User: The target is the transposase IS30-like HTH domain-containing protein from Faecalibacterium: MGGRHLTIEDRRELEKYYLDRISVESIAETLRVHRSTIYNELRRGDTGRVDKNGNCEYSAELAQKRICDARRSIHHKKQEDTANADV

The starting nanobody, numbered sequentially along its chain, is: QVQLQESGGGLVQAGGSLRLSCAASAASISDYSMGWYRQAPGKERAAAAAARGPFGPRAADSVKGRFTISRDNAKNTVYLQMNSLKPEDTAVYYCAAARPDDPFWDYWGQGTQVTVSS

Predicted starting complex, target first:
């Protein structure tokens, strides 16, 4: 596993750099993560819209919400599974 | 060094449909982000549709629901399906390509004219 996890601040930097048309390779170097981490993050925050540059739009806020929602869903499933195990 | 050639433009009545094709050569489109741009008379060139990097296909808000970008890797061709055409869709349409990590659209076709009449 080994890599660091992105913070909301990292996601905001990614959003800014991507909108400023900094290459994915340079963003990965700046944030000190693997290129694949950036690709996965861009997909996580995909708004489905086109940005002002004609590129696909990434939203740090949306990405953060989705990762928080996913963590909450896993937690609820764990609680549900534990309660059902006594039945 | 991908090279792009658009085709399928022409004159069409309002409410009609048209499919533009963009044949690529010298490289496989599976290695590229692909997009369609248009430039109406007296206006700046603007995105119509894109499929870029890790993102799925989408159309610009002005044509959302009417235009669809797609690709056929076996034919090395990108398409723009345009439905419910309006006179304001009249423009020169350009196919564009970018390497996955490149934030700029560095490769462009010559453009194909689409004219939508009332």
């Amino acid at each position: 596993m080994g890599g660091r996890h992105l913070t909301i601040e990292d996601r905001r930097e990614l959003e800014k750099y991507y909108l400023d048309r900094i290459s994915v390779e340079s963003i990965a170097e700046t944030l000190r993560v693997h290129r694949s981490t950036i690709y996965n993050e861009l997909r996580r925050g995909d708004t489905g819209r086109v940005d002002k540059n004609g590129n696909c739009e990434y939203s740090a806020e949306l990405a953060q919400k989705r990762i928080c929602d996913a963590r909450r869903s896993i937690h609820h499933k764990k609680q549900e599974d534990t309660a059902n195990a006594d039945v | 060094q991908v090279q792009l050639q658009e085709s399928g433009g022409g004159l069409v009545q309002a409410g009609g449909s048209l499919r533009l094709s963009c044949a690529a050569s010298a490289a496989s489109i599976s290695d590229y982000s692909m997009g369609w741009y248009r430039q109406a008379p007296g206006k700046e060139r603007a995105a119509a549709a894109a499929a870029r990097g890790p993102f799925g296909p989408r159309a610009a808000d002005s044509v959302k629901g009417r235009f669809t970008i797609s690709r056929d890797n076996a034919k090395n061709t990108v398409y723009l399906q345009m439905n419910s055409l309006k006179p304001e869709d009249t423009a020169v349409y350009y196919c564009a390509a970018a390497r996955p990590d490149d934030p700029f659209w560095d490769y462009w076709g010559q453009g194909t004219q689409v004219t939508v009449s009332s």

Advisor: All structures and binding effects here are computed rather than measured, and may be mistaken.

User: What does F55V/D101Y do to the nanobody?

Advisor: F55, in CDR2, rests against target Y18, L42, D46, C56, E57 and Y58. D101, in CDR3, forms a salt bridge with target R35 and a hydrogen bond with Y39. The variant is a far poorer predicted binder, with no reliable placement on the target. Valine may be too small to replace the ring, but the mutations cannot be judged separately here.

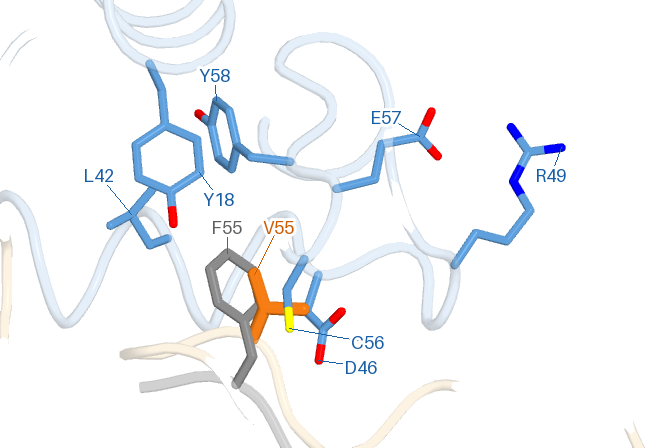
F55V overlaid on the template's pose near target Y18, L42 and C56, with the old side chain gray, the new one orange and target residues blue. Here and below, any dashes link polar atoms that lie close in one sampled model; the text goes by what most predictions agree on, which may be fewer bonds.

User: What about P103T?

Advisor: This CDR3 proline lies along target R21, I22 and S23. Predicted binding is about unchanged. Threonine contacts target Y18, R21 and I22 and hydrogen-bonds to the backbone of the latter two, while its own backbone bonds to N55. These bonds may merely repay the cost of taking a hydroxyl out of water.

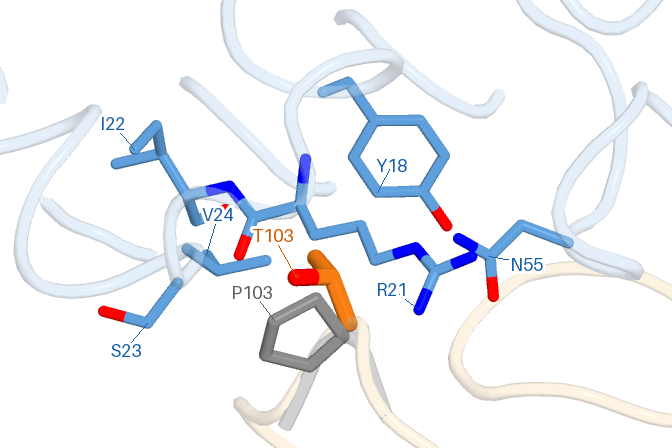
P103T with target Y18, R21, I22 and N55.

User: And A50T/D101T?

Advisor: A50, in CDR2, grazes target G54 and C56, while D101 holds target R35 and Y39. This pair gives a much poorer predicted binder that finds no dependable pose. The lost salt bridge or crowding at position 50 could be responsible.

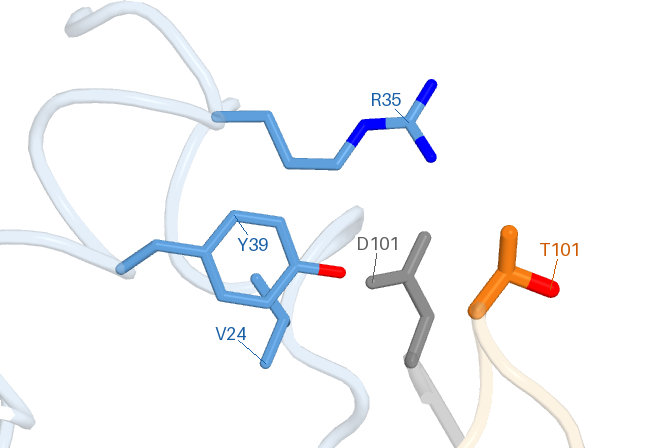
D101T overlaid on the template's pose, with target V24, R35 and Y39.

User: How does P103D fare?

Advisor: Replacing the proline beside target R21, I22 and S23 with aspartate yields a poorer predicted binder, and its pose is uncertain. Although R21 is positive, a short carboxylate here may lose its water without gaining a charged partner.

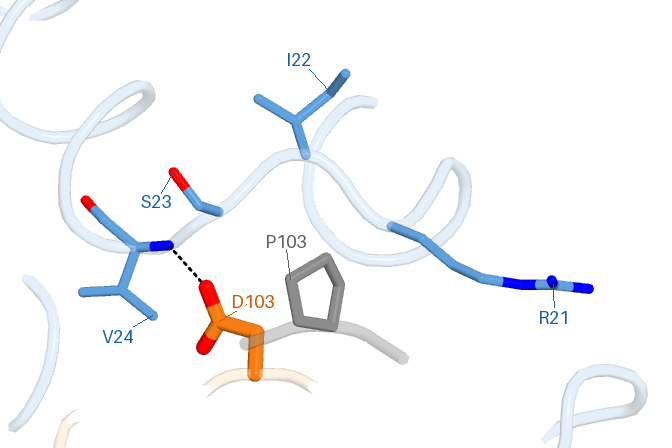
P103D with target R21, I22, S23 and V24.

User: What happens with F55Y?

Advisor: It adds a hydroxyl to the ring lying among target Y18, L42, C56 and their neighbours. The result is a far poorer predicted binder with no trustworthy pose. The site probably lacks room or a partner for a polar group at the ring's tip.

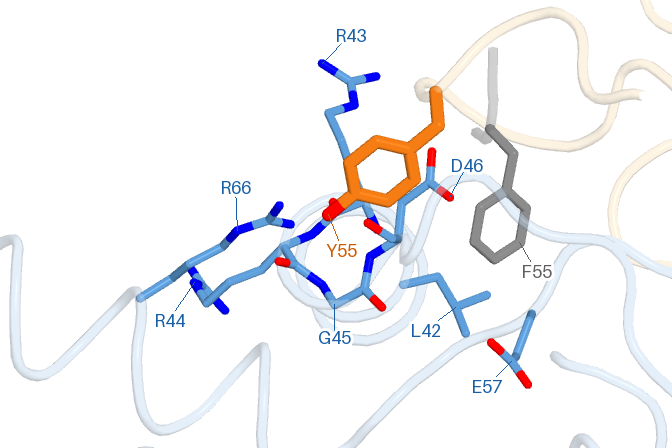
F55Y overlaid on the template's pose, with target L42, R43, D46 and E57.

User: And P103L?

Advisor: Leucine, in place of the proline along target R21 to S23, makes a better predicted binder and becomes the template. It touches only R21, but the interface shifts. Framework Y37 meets target N53, while E44 forms a salt bridge and A47 a backbone bond with target K52. Binder A47 leaves target G54, and R52 and W105 loosen from target N55. Removing proline's rigidity may let the nanobody settle differently.

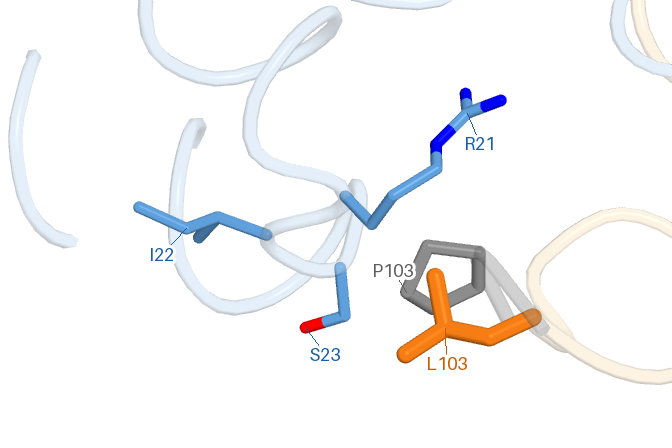
P103L with target R21, I22 and S23.

User: What does W105F do?

Advisor: W105, in CDR3, now hydrogen-bonds to the backbone of target N53 and leans on target G54. With phenylalanine the nanobody is a much poorer predicted binder, lacking a credible pose. The smaller ring has no NH to donate, so both the bond and some packing are probably lost.

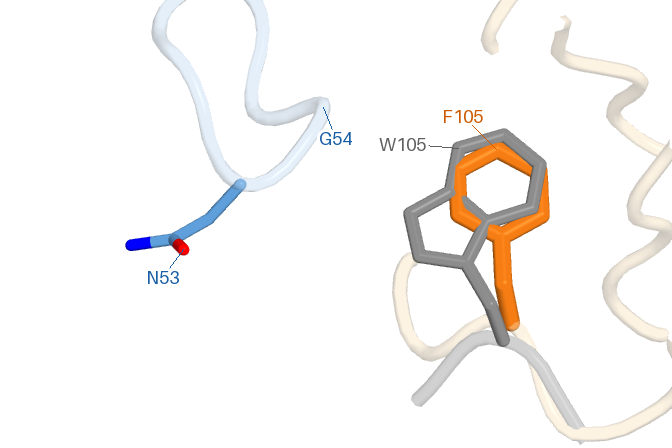
W105F overlaid on the template's pose, with target N53 and G54.

User: How about R52Q?

Advisor: R52, in CDR2, only brushes target G54, N55 and C56. This variant is a better predicted binder and is the new template. Glutamine fits against target N55 and C56, hydrogen-bonding to N55 and the C56 backbone. Binder Y37 and A47 move against target G54, and L103 reaches V24, while Y37's contacts with N53 and E44's salt bridge disappear. A shorter, neutral amide seems to match this loop more closely.

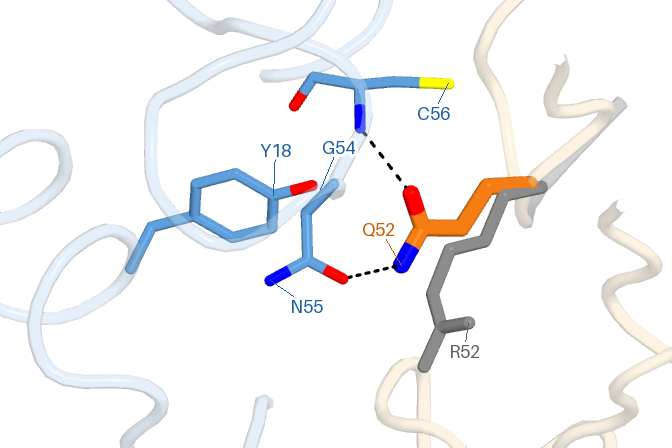
R52Q with target Y18, G54, N55 and C56.

User: And F55M?

Advisor: F55 currently contacts target Y18, L42, D46, C56 and Y58. The variant is neither a better nor a poorer predicted binder to any clear degree, so F55 stays. Methionine keeps these contacts except Y58, suggesting that a sizeable nonpolar side chain serves here even without a ring.

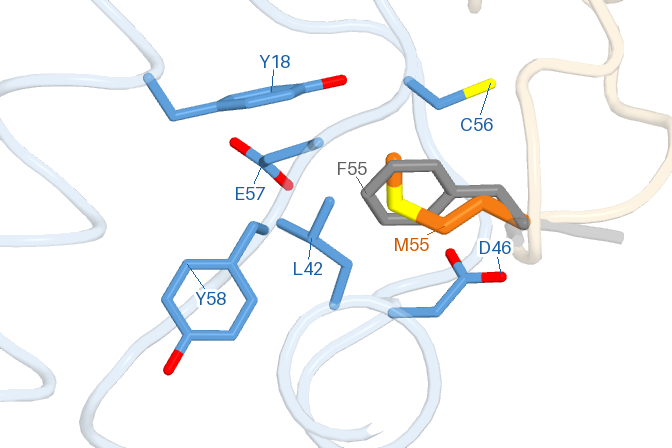
F55M with target Y18, L42, D46, C56 and Y58.

User: What comes of G56H/A59Y?

Advisor: In CDR2, the G56 backbone bonds to target D46, and A59 skims target V50. Together the mutations make a poorer predicted binder. Histidine keeps the D46 bond and adds one to target R43, while tyrosine finds no lasting contact. The binder's P54 backbone also bonds to R43 and D101 pairs with target R35, but W105 loses a bond to N55. These mostly added contacts do not readily explain the decline.

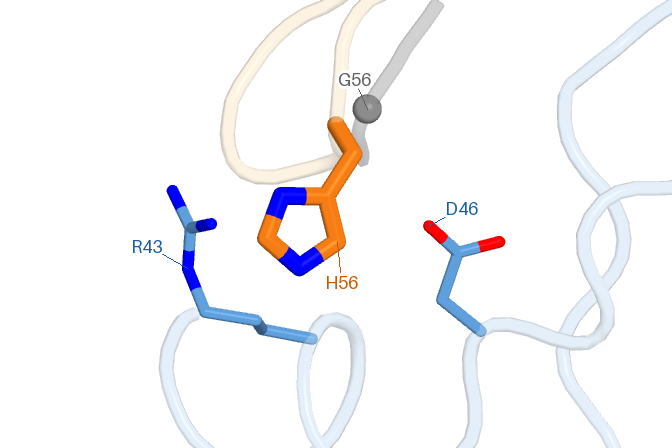
G56H with target R43 and D46.

User: What does F55Y do in the current template?

Advisor: The ring still sits among target Y18, L42, D46, C56 and Y58. Once more tyrosine gives a far poorer predicted binder with no settled pose. Seeing this in two backgrounds strengthens the inference that the site disfavors the hydroxyl.

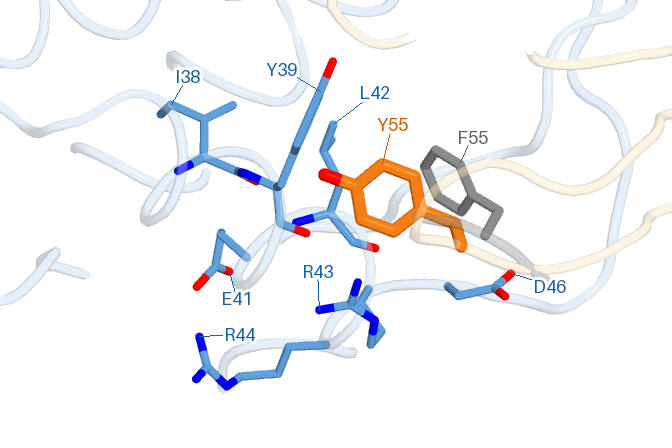
F55Y overlaid on the template's pose, with target Y39, L42, R43 and D46.

User: And Q52W?

Advisor: Q52 nestles against target N55 and C56 and hydrogen-bonds to both. Tryptophan leaves a much poorer predicted binder that cannot be placed reliably. Its bulky ring probably crowds the loop and cannot reproduce the amide's bonds.

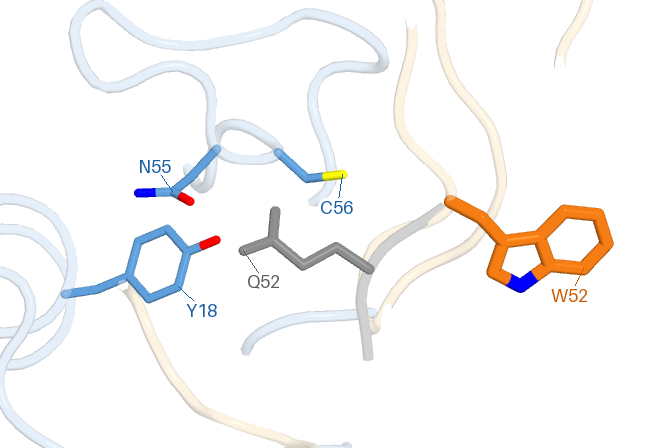
Q52W overlaid on the template's pose, with target Y18, N55 and C56.

User: What about Q52V/L103Y?

Advisor: Q52 bonds to target N55 and C56, and L103 now lies against target Y18, V24 and Y39. The combination is a far poorer predicted binder, without a convincing pose. Valine cannot make the side-chain bonds and tyrosine may be too large, though either mutation could dominate.

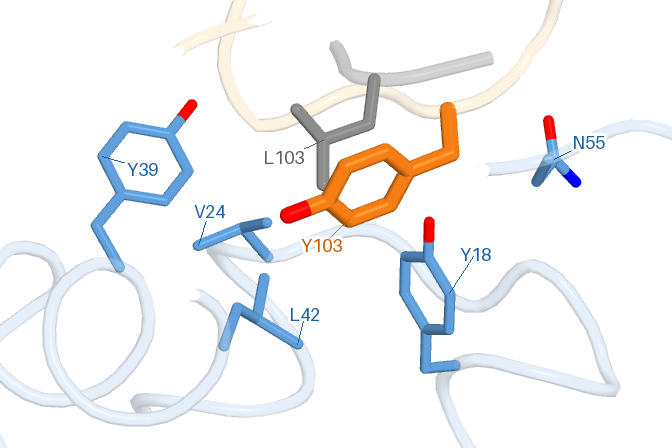
L103Y overlaid on the template's pose, with target Y18, V24, Y39 and N55.

User: How does P54I/D101S turn out?

Advisor: P54, in CDR2, rests on the target helix at Y39, L42 and R43. D101 is only lightly in touch with target R35 and Y39 in this template. A much poorer predicted binder results. Isoleucine keeps Y39 and L42, and serine just grazes V24 and Y39. Binder A47, F55 and L103 lose target G54, Y58 and Y39, respectively. The interface seems to loosen broadly, with neither mutation singled out.

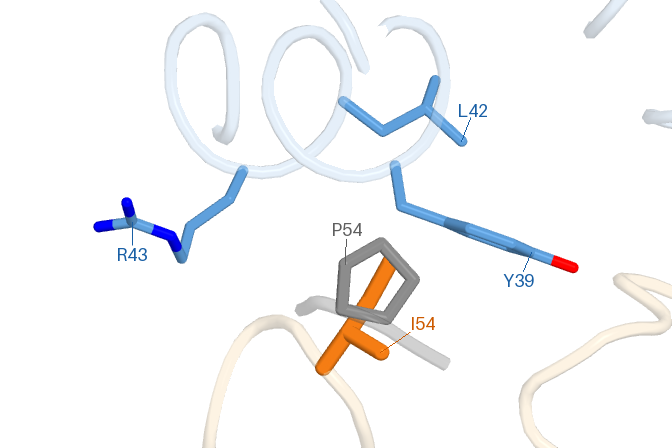
P54I with target Y39, L42 and R43.

User: And D101Y/F104H?

Advisor: D101 has that light contact with target R35 and Y39, and F104, also in CDR3, touches target Y18, R21 and N55. The pair makes a better predicted binder and is carried forward. Y101 lies against target V24, E25, R35 and Y39, with a backbone-to-backbone bond to V24 and a hydrogen bond to R35. H104 rests on target R21 and bonds to its backbone. L103 gains target R21 and N55, while Y37 and A47 release target G54. CDR3 appears more firmly seated, though the credit cannot be divided.

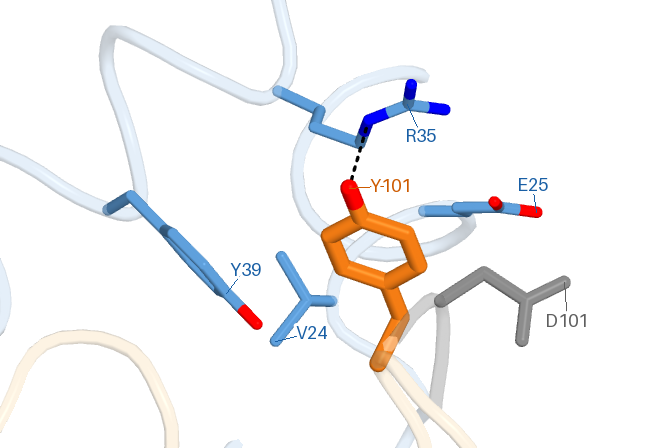
D101Y with target V24, E25, R35 and Y39.

User: What does Y101F/L103P do?

Advisor: Y101 has the contacts just described. L103 touches target Y18, R21 and N55, and its backbone bonds to N55. This is a far poorer predicted binder. F101 still meets V24 and Y39 but loses E25, R35 and the V24 backbone bond. Proline returns to target R21, I22 and S23, keeping the N55 bond, and Y37 regains target G54. The missing hydroxyl and a stiffer loop could both contribute.

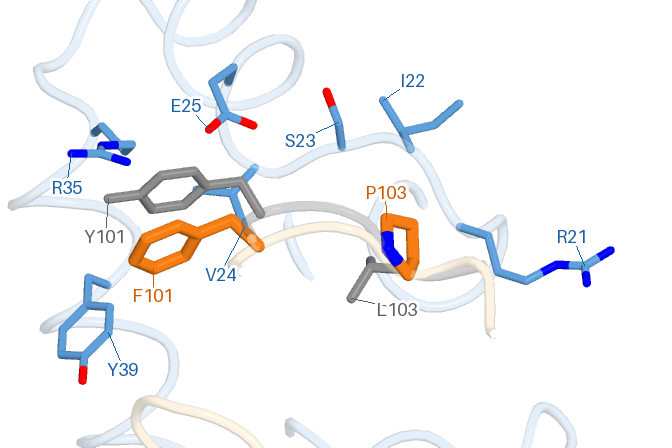
Y101F/L103P with target R21, I22, S23, V24, R35 and Y39.

User: And L103N/W105F?

Advisor: L103 sits by target Y18, R21 and N55, while W105 covers target G54 and bonds to N55. The variant comes out a much poorer predicted binder. Asparagine keeps Y18, R21 and the N55 backbone bond and adds a bond to the I22 backbone, but F105 hardly reaches N55. H104 loses its packing against R21, and A47 regains target G54. Given the earlier W105F result, losing tryptophan is a likely cause, though asparagine may contribute.

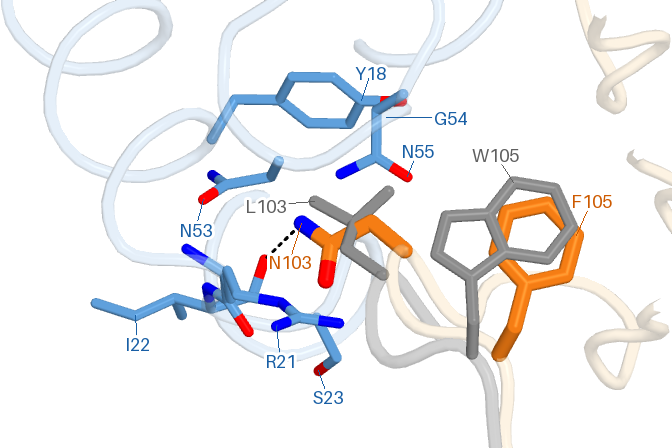
L103N/W105F with target Y18, R21, I22, G54 and N55.

User: What about P54I alone?

Advisor: P54 contacts target Y39 and L42, and its backbone bonds to R43. Isoleucine makes a poorer predicted binder and retains only L42. F55 also loses target Y18, and Y101 loses E25 and its bond to R35. A bulky, branched side chain may push the nanobody off this helix.

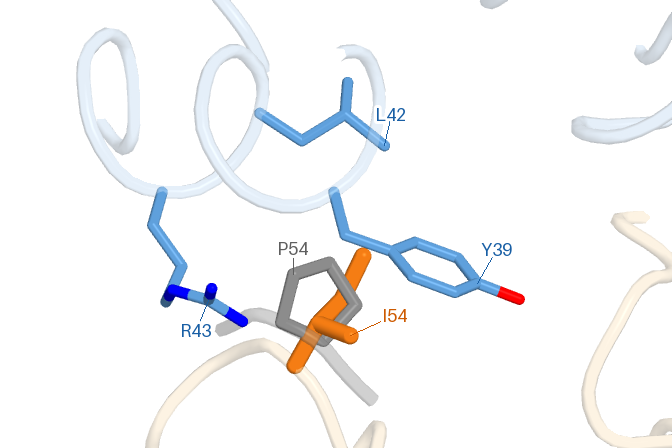
P54I with target Y39, L42 and R43.

User: And P54G/Y101D?

Advisor: P54 lies on target Y39, L42 and R43, and Y101 spans target V24, E25, R35 and Y39. The variant is a better predicted binder and becomes the template. Glycine only skims the helix. D101 keeps the V24 packing and backbone bond, forms a salt bridge with R35 and bonds to Y39, despite the like charge of nearby E25. Less bulk at 54 may let aspartate engage fully, but neither mutation is isolated.

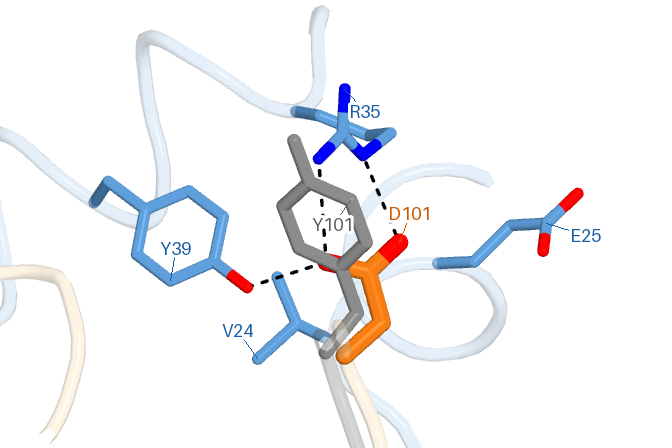
Y101D with target V24, E25, R35 and Y39.

User: Which design is best overall?

Advisor: That last variant is a far better predicted binder than the start, with a confidently modelled interface. It carries R52Q/P54G/P103L/F104H, with position 101 back at aspartate: QVQLQESGGGLVQAGGSLRLSCAASAASISDYSMGWYRQAPGKERAAAAAAQGGFGPRAADSVKGRFTISRDNAKNTVYLQMNSLKPEDTAVYYCAAARPDDLHWDYWGQGTQVTVSS

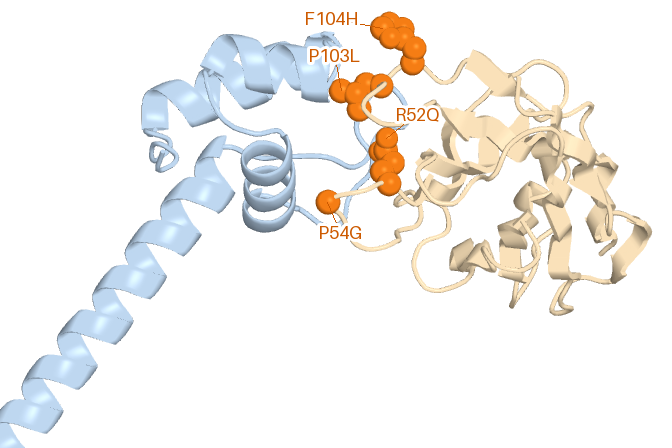
The whole final complex, with the target pale blue, the binder pale orange and side chains that differ from the start as orange spheres.

User: What does this target want from a binder?

Advisor: In CDR2, the predictions favor a sizeable nonpolar side chain at 55, phenylalanine or methionine, against target Y18, L42 and C56. They favor glutamine at 52 to bond with target N55 and C56, and little bulk at 54. The binder's G56 backbone and R58 hold target D46, with R58 also lying along G48 to V50. Framework Y37, D61 and K64 add polar contacts to target N53, R49 and G48, though these positions and R58 are never varied.

In CDR3, they favor a side chain at 101 that can bond to target R35, aspartate or tyrosine depending on the surrounding mutations. Leucine suits 103, beside target Y18, R21 and N55, and tryptophan suits 105, at target G54 and N55. H104 rests on target R21, but its own contribution is not isolated.

The predictions argue against tyrosine at 55, tryptophan at 52, isoleucine at 54, aspartate at 103 and phenylalanine at 105. Extra hydrogen bonds alone, as with P103T, need not improve predicted binding.